User: The target is a glutaredoxin domain-containing protein from Flavobacteriaceae, and the binder is an antibody Fv. Where do they meet?

Target: MKKSTAIILFLMLCLGQQLSAQQNQSKTTPVSEKKVMIVYGSDECHHCTDTKKYLKENNIEFVFYDIDKNQEALKEMLFKLKNANISLNNLSIPVIDKQGVIFTNDIPFEAFLKKLN

Starting design: VH: QVQLVQSGAEVKKPGASVKVSCKASGYLFDAYNMHWVRQAPGQGLEWVGWISLLDGETFYAQKFRGRVTMTRDTSISTAYMELSRLRSDDTAVYYCARPHYYSTTPHILFGPWGRGTLVTVSS VL: QAVLTQPPSVSGAPGQRVTISCTGSSSNSVNLDYVHWYQQLPGTAPKLLIYEAKYRLSGVPDRFSGSKSGTSASLAITGLQAEDEADYYCQSFDSSLDERVFGGGTQLTVL

Predicted structure:
Amino acid sequence: MKKSTAIILFLMLCLGQQLSAQQNQSKTTPVSEKKVMIVYGSDECHHCTDTKKYLKENNIEFVFYDIDKNQEALKEMLFKLKNANISLNNLSIPVIDKQGVIFTNDIPFEAFLKKLN
Amino acid sequence: QVQLVQSGAEVKKPGASVKVSCKASGYLFDAYNMHWVRQAPGQGLEWVGWISLLDGETFYAQKFRGRVTMTRDTSISTAYMELSRLRSDDTAVYYCARPHYYSTTPHILFGPWGRGTLVTVSS
Amino acid sequence: QAVLTQPPSVSGAPGQRVTISCTGSSSNSVNLDYVHWYQQLPGTAPKLLIYEAKYRLSGVPDRFSGSKSGTSASLAITGLQAEDEADYYCQSFDSSLDERVFGGGTQLTVL
């Protein structure tokens, strides 16, 4: 009876260590999971086309969504702006999602471009 | 296709109020603010203010504060502008206009416009 | 005083070039890099032509162009056509009032 109790307790301790290792593994999200920069803009917007040009010239990977043509991208942009407490009353495009950091074209454009690096 | 359809012409007496509507279609209504601009007969354009269609926040030009109220009903994609204590010099065409976000904040420019609502204030 | 000043009228013959000025007040409350231009045909709502002084909206003919110099922004129309007869407005932001402001408008007549 005492040997069987020790075996059960040892297995439960091993299970606890495996569960803790799995929790630690899930808490340490791999940095290798890239968040590609997202650019919300419009092909009518010269600042947006200049932003795409800047990113291409600097070999920065990005995905571009035209919010005039893509209502789902527009909804996504608005959701991110709301969560970042950015008001629509002073909104300008492009809107950038840089690895979860949301910002807009709300400063002089040359300074805005420097934030993309 | 984006459309801004405004309510019909109104004739009012001095001291009355008027409420102009602007129904939007062809885009996500609450994704953009709505601006109001008026034009007296033979005169230039005059900015009245804006409303956030998402949360109802407003900003009014100083000239209209205390007399203008902007509201919206997101369930029918409609913005409203109400002007009270009307005077004869409030006779104008009242336009709704949707912004384009193409310029650096705060330099908003106006994209599609409604056809306008003539409000005539006369004794 | 008006924040944005435009000439009340200009005229030109078909095929000619005209310019319309938009001059900021001495208060420095308007940044002329951010002047926008609208065309208003008789009986219609304004239509955006040019934004940020020089960028032409898609579908606007190349004969419309914008520029700025010193205290003034300008709209130029080359190869003037009868259909260009309209009122033209500049628009910007007045930082002293936090308001959007229009110039007084310019009536273009094609002779």

Model: The site spans the target's Ser42 to His47 stretch, Asp68, a helix bearing Leu74, and the Leu88 to Ile93 loop. All structures and outcomes here are computed, not measured. Numbering runs sequentially along each chain. Binder residues are marked heavy or light, unmarked residues are the target's, and "the parent" is the best design so far.

User: The first trial makes heavy Glu57→Ser and light Leu57→Tyr, where the old residues graze Asn89 and Glu44 respectively. Claim: this variant beats the parent. Agree or disagree?

Model: Disagree; it's predicted to be about equal, so the parent stays. Neither replacement keeps a lasting contact, suggesting both positions are peripheral.

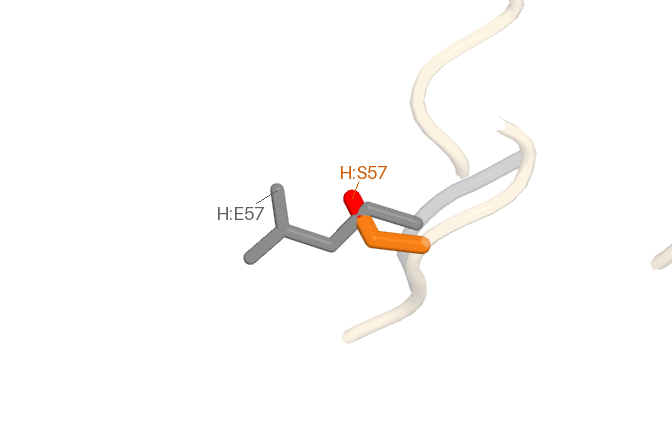
Heavy Glu57→Ser, with the old side chain gray and the new orange; target residues, blue in close-ups, are too distant to appear here. Dashes in these pictures mark polar contacts in a single prediction; the description keeps to bonds found in a majority of the models.

User: Heavy Tyr101 lies against Leu91, Ser92 and Ile93, while heavy Gly26 brushes Gln71 and light Arg100 brushes Asn90. What's the effect of heavy Gly26→Glu, heavy Tyr101→Arg and light Arg100→Ala?

Model: Negative, as modelled. The new arginine forms a salt bridge with Asp68 but keeps only the Ile93 packing, and the other replacements make no stable contact. Charge may not repay the lost ring, though no swap is isolated.

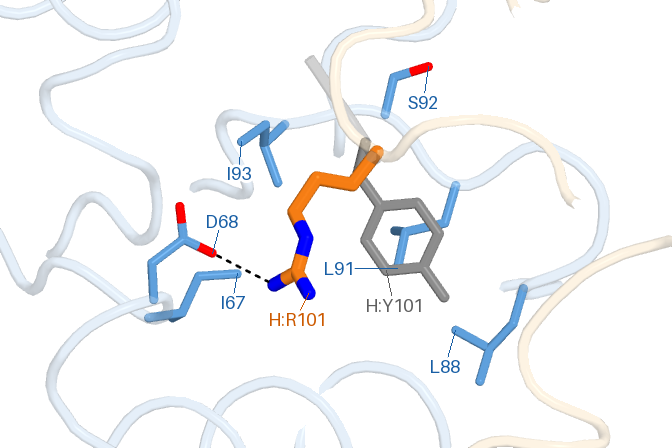
Heavy Tyr101→Arg beside Asp68, Leu91, Ser92 and Ile93.

User: Heavy Tyr101 also shares a backbone hydrogen bond with Ile93. Would heavy Tyr101→Gln alone compromise the hold?

Model: Yes, severely, the prediction says. No reliable pose emerges, so contacts can't explain it, but glutamine plausibly lacks the ring's packing surface.

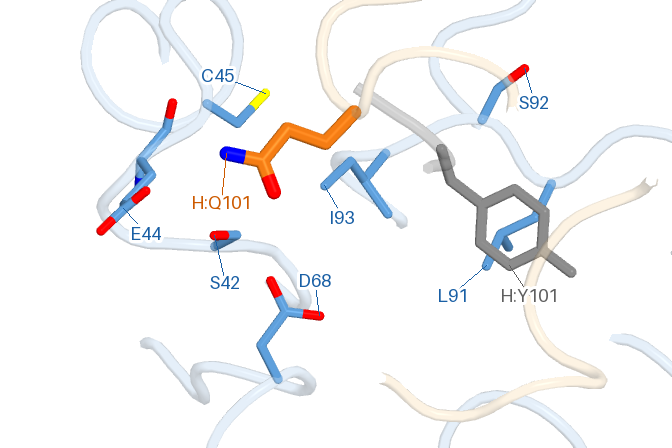
Heavy Tyr101→Gln with Asp68, Leu91, Ser92 and Ile93.

User: Heavy Tyr102 contacts Ser42, Glu44, Cys45 and Ile93 and hydrogen-bonds to Asp68; light Tyr51 bonds to the Glu44 and His46 backbone. Do heavy Gly26→Thr, heavy Tyr102→Ser and light Tyr51→Ser weaken or strengthen binding?

Model: They weaken predicted binding. The binder shifts, both serines merely skim the target, and the threonine has no steady partner. Serine is probably too short to replace these rings.

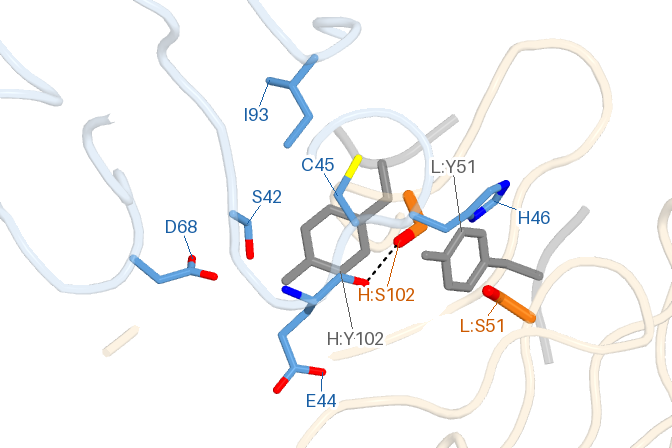
Heavy Tyr102→Ser and light Tyr51→Ser near Glu44, Cys45 and His46.

User: I wonder how heavy Pro99→Asn and heavy Tyr101→His affect recognition. The proline has no regular contact; the tyrosine rests on Leu91 through Ile93.

Model: Predicted recognition suffers badly, with no trustworthy pose to inspect. Losing proline might loosen the loop, or the smaller, polar ring might pack poorly.

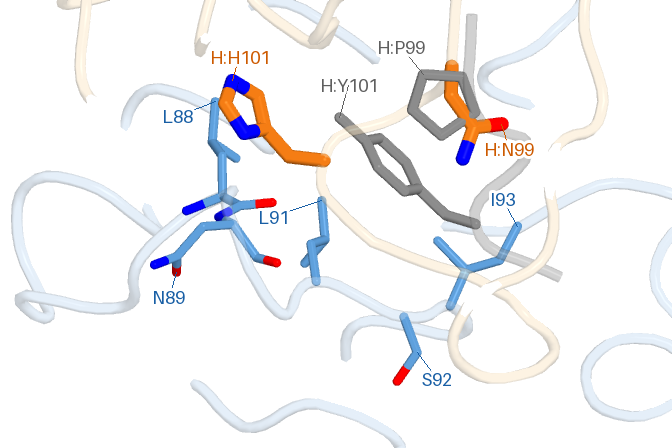
Heavy Pro99→Asn and heavy Tyr101→His, overlaid on the parent's pose by Leu91, Ser92 and Ile93.

User: Heavy Ala31 touches Leu74 and Leu78. Does heavy Ala31→Ile enhance binding?

Model: No, it reduces computed binding. Isoleucine keeps only Leu78, so a branched side chain may fit this helix less well.

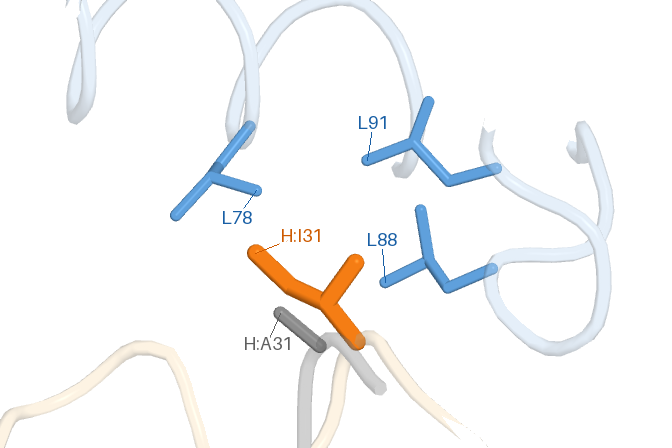
Heavy Ala31→Ile with Leu78, Leu88 and Leu91.

User: Heavy Ile108 just reaches Leu91. Claim: heavy Ile108→Ser beats the parent. Agree or disagree?

Model: Agree; it's predicted to bind better and becomes the parent. Serine makes no lasting target contact, while heavy Asn33 gains a hydrogen bond to Asn89 and light Leu57 settles against Glu44. Other contacts vanish, so the cause is unclear and perhaps indirect.

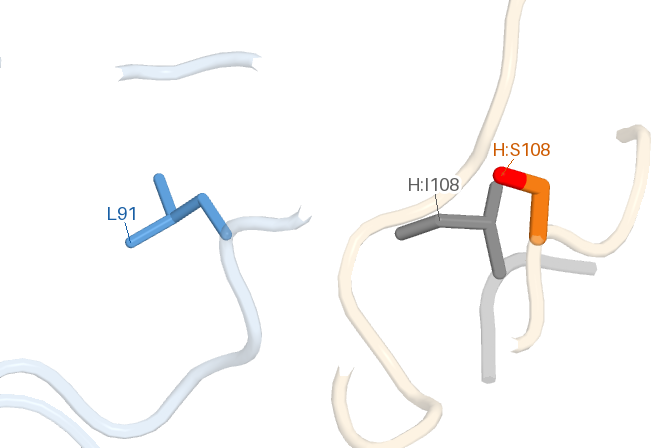
Heavy Ile108→Ser near Leu91.

User: Heavy His100 has no steady partner, and heavy Tyr101 now touches Leu91 and Ile93. What's the effect of heavy His100→Asn with heavy Tyr101→Trp?

Model: Positive, by prediction, and both carry forward. The pose changes: tryptophan covers Ser42, Glu44, Cys45 and Ile93, and asparagine grazes Glu44 and Asp68. Heavy Tyr102 now nestles among Ile67, Leu74, Met77 and Leu91, while heavy Tyr32 hydrogen-bonds to Asp68. Seating two rings on neighbouring patches may explain the gain, but neither swap earns sole credit.

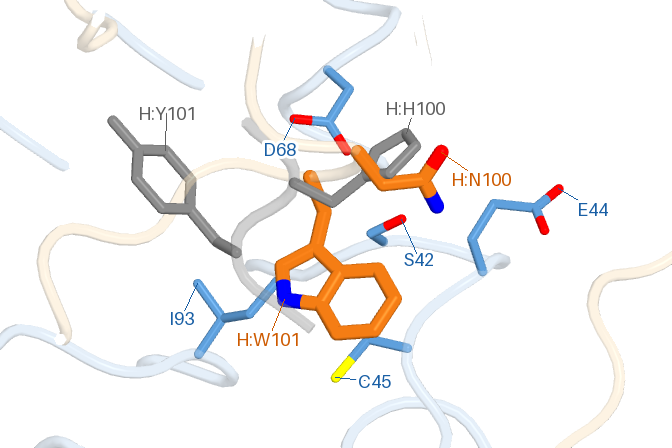
Heavy His100→Asn and heavy Tyr101→Trp by Ser42, Glu44, Cys45, Asp68 and Ile93.

User: Heavy Ala31 touches Leu74, heavy Tyr102 the hydrophobic patch around Met77, and heavy Thr105 Ser92. Would heavy Ala31→Val, heavy Tyr102→Leu and heavy Thr105→Ser compromise the hold?

Model: Yes, the modelled hold is far weaker. Valine meets Leu78, leucine Cys45 and serine Asn90, while heavy Trp101 moves onto the hydrophobic patch. The two-ring arrangement seems to come apart.

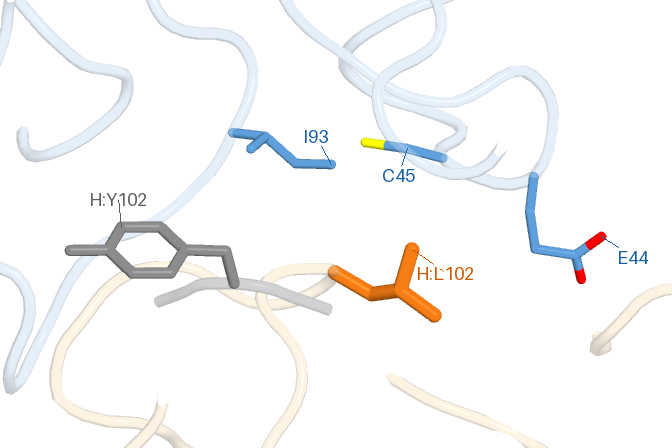
Heavy Tyr102→Leu with Glu44, Cys45 and Ile93.

User: Heavy Tyr32 bonds to Asp68 and leans on Leu74. Does heavy Tyr32→Thr weaken or strengthen binding?

Model: It greatly weakens predicted binding. Threonine holds neither partner, the binder shifts, and heavy Leu28 and heavy Ala31 lose helix contacts. Tyrosine's reach probably anchors this side.

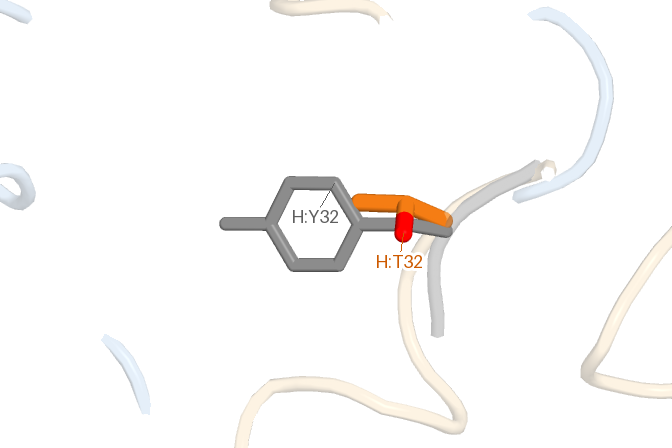
Heavy Tyr32→Thr, with no target residue near enough to draw.

User: I wonder about recognition with heavy Tyr102→Phe, heavy Thr104→Ser and light Leu57→Pro. The tyrosine fills the hydrophobic patch, the threonine hydrogen-bonds to the Leu88, Asn90 and Leu91 backbone, and the leucine touches Glu44.

Model: Modelled recognition suffers greatly. Phenylalanine moves to Glu44, Cys45 and Ile93, trading places with heavy Trp101, while serine and proline make only glancing contact. The lost bonds to the backbone may matter as much as tyrosine's hydroxyl.

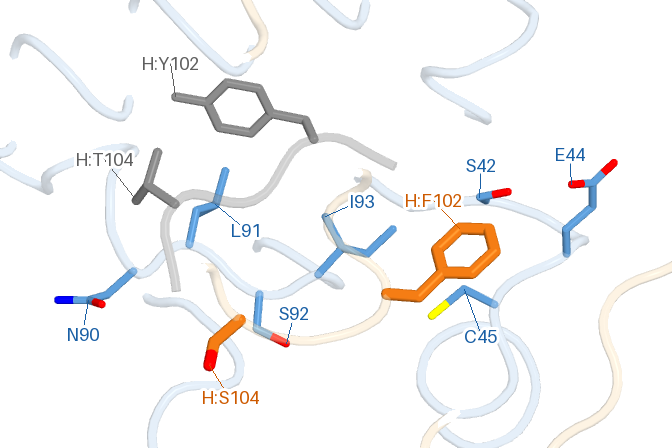
Heavy Tyr102→Phe and heavy Thr104→Ser near Glu44, Cys45 and Asn90 through Ile93.

User: Heavy Leu28 touches Gln71, Leu74 and Lys75, heavy Trp101 covers the Cys45 patch, and light Glu52 hydrogen-bonds to His46. Do heavy Leu28→Tyr, heavy Trp101→Tyr and light Glu52→Asp enhance binding?

Model: Yes, they enhance predicted binding, making this the parent. All three keep their partners, and aspartate also packs against His46. A snugger fit is plausible, but such similar contacts don't reveal which swap helps.

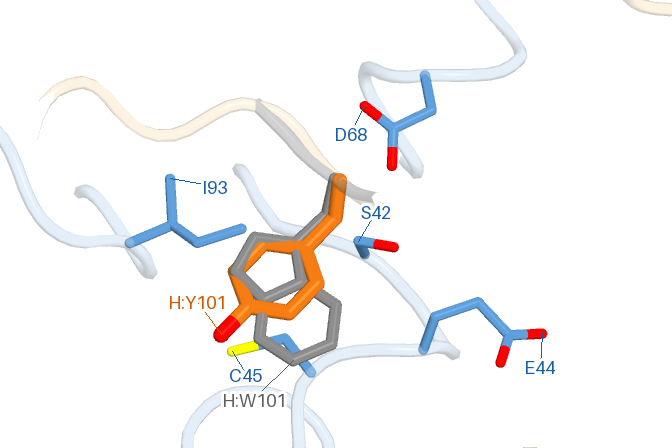
Heavy Trp101→Tyr among Ser42, Glu44, Cys45 and Ile93.

User: Heavy Tyr101 now covers Ser42, Glu44, Cys45 and Ile93. Claim: heavy Tyr101→Asn beats the parent. Agree or disagree?

Model: Disagree; it's expected to bind worse. In a shifted pose, asparagine touches His47 and bonds through its backbone to Ser92 and Ile93, apparently a poor exchange for ring packing.

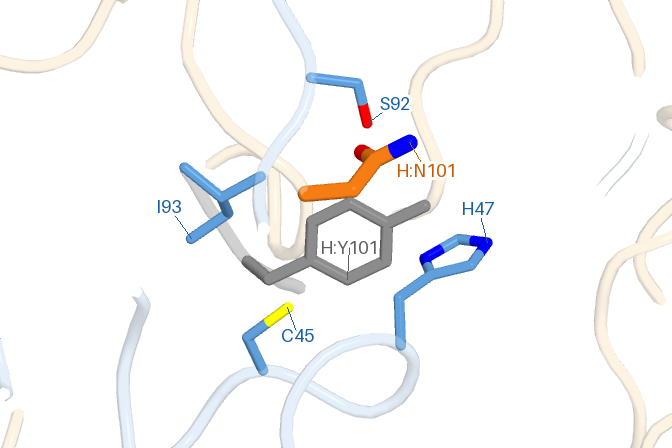
Heavy Tyr101→Asn with Cys45, His47, Ser92 and Ile93.

User: Heavy Tyr102 sits against Ile67, Leu74, Met77 and Leu91. What's the effect of heavy Tyr102→Ala?

Model: Negative, and strongly so in the model. Alanine only skims Ser42, Glu44 and Cys45 as the binder moves, and heavy Tyr32 loses its Asp68 bond. The ring probably steadies its neighbours too.

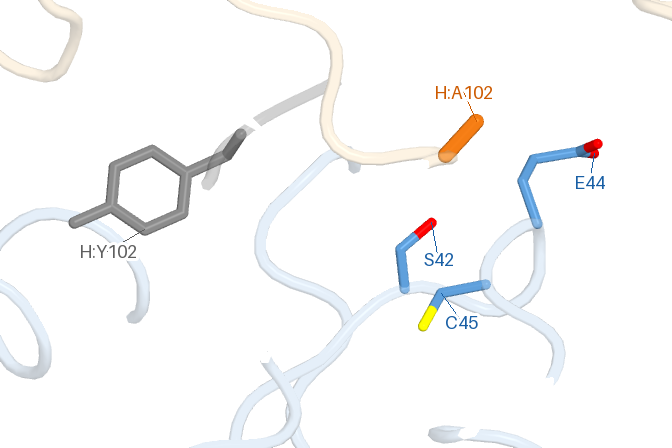
Heavy Tyr102→Ala by Ser42, Glu44 and Cys45.

User: Heavy Tyr32 holds Asp68 and Leu74, and heavy Tyr101 the Cys45 patch. Would heavy Tyr32→Arg with heavy Tyr101→Arg compromise the hold?

Model: Yes, a large loss is predicted. The pose moves, with heavy Arg32 hardly engaged and heavy Arg101 salt-bridging Asp68. Again, that charge pair appears not to replace aromatic packing.

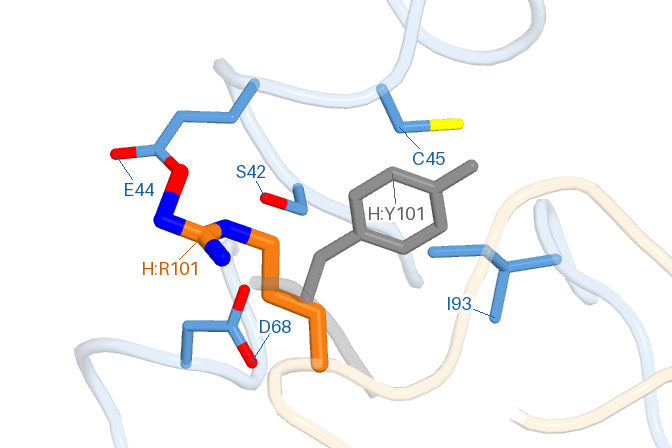
Heavy Tyr101→Arg near Glu44, Cys45, Asp68 and Ile93.

User: At that same Cys45 patch, does heavy Tyr101→Glu weaken or strengthen binding?

Model: It sharply weakens computed binding. Glutamate touches Cys45 and Ile93 and hydrogen-bonds to His47, but the binder shifts and loses packing against Leu74. An acid may sit poorly near Glu44 and Asp68, besides lacking a ring.

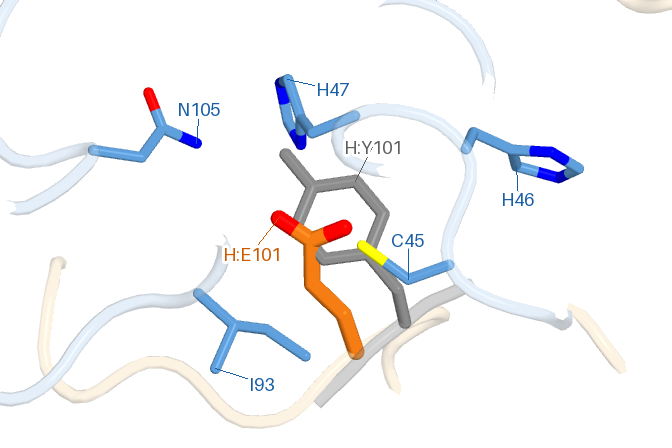
Heavy Tyr101→Glu with Cys45, His47 and Ile93.

User: I wonder how recognition fares with heavy Tyr102→His, heavy Thr104→Tyr and light Ser58→Arg. The old residues engage the hydrophobic patch, the backbone around Asn90, and Glu44, respectively.

Model: Predicted recognition suffers severely. Histidine relocates to bond with Ser42 and Asp68, tyrosine reaches His47 and Asn105, and arginine salt-bridges Glu44. These contacts seemingly can't offset abandoning the patch and the earlier backbone bonds.

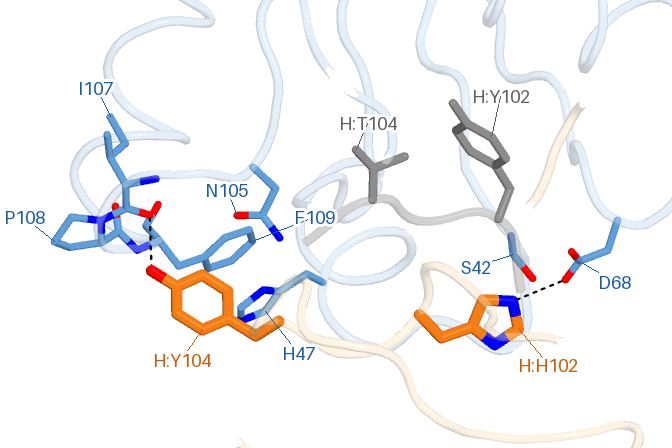
Heavy Tyr102→His and heavy Thr104→Tyr among Ser42, His47, Asp68 and Asn105.

User: Which design is best overall?

Model: The one carrying heavy Leu28→Tyr, heavy His100→Asn, heavy Ile108→Ser and light Glu52→Asp, with heavy Tyr101 restored. It is predicted to bind far better than the start, and its interface is modelled with confidence.

Final design: VH: QVQLVQSGAEVKKPGASVKVSCKASGYYFDAYNMHWVRQAPGQGLEWVGWISLLDGETFYAQKFRGRVTMTRDTSISTAYMELSRLRSDDTAVYYCARPNYYSTTPHSLFGPWGRGTLVTVSS VL: QAVLTQPPSVSGAPGQRVTISCTGSSSNSVNLDYVHWYQQLPGTAPKLLIYDAKYRLSGVPDRFSGSKSGTSASLAITGLQAEDEADYYCQSFDSSLDERVFGGGTQLTVL

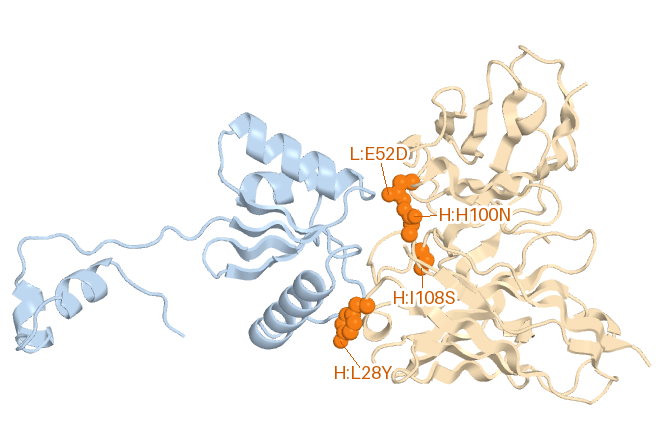
The final complex, target pale blue and binder pale orange, with side chains that differ from the start as orange spheres.

User: What does this target want from a binder?

Model: The predictions favor two large neighbouring rings: tyrosine or tryptophan at heavy 101 over Cys45 and Ile93, and tyrosine at heavy 102 against Ile67, Leu74, Met77 and Leu91. Along the helix, they favor heavy Tyr32 linking Asp68 to Leu74, a small heavy Ala31, and a bulky residue such as tyrosine at heavy 28. Serine is preferred to isoleucine at heavy 108.

In the best model, heavy Thr104 hydrogen-bonds to the backbone around Asn90, while light Tyr51, light Asp52 and light Tyr55 surround His46, though none is tested alone. The predictions argue against shrinking the central rings or trading them for charged or small polar side chains, even when new hydrogen bonds or salt bridges appear.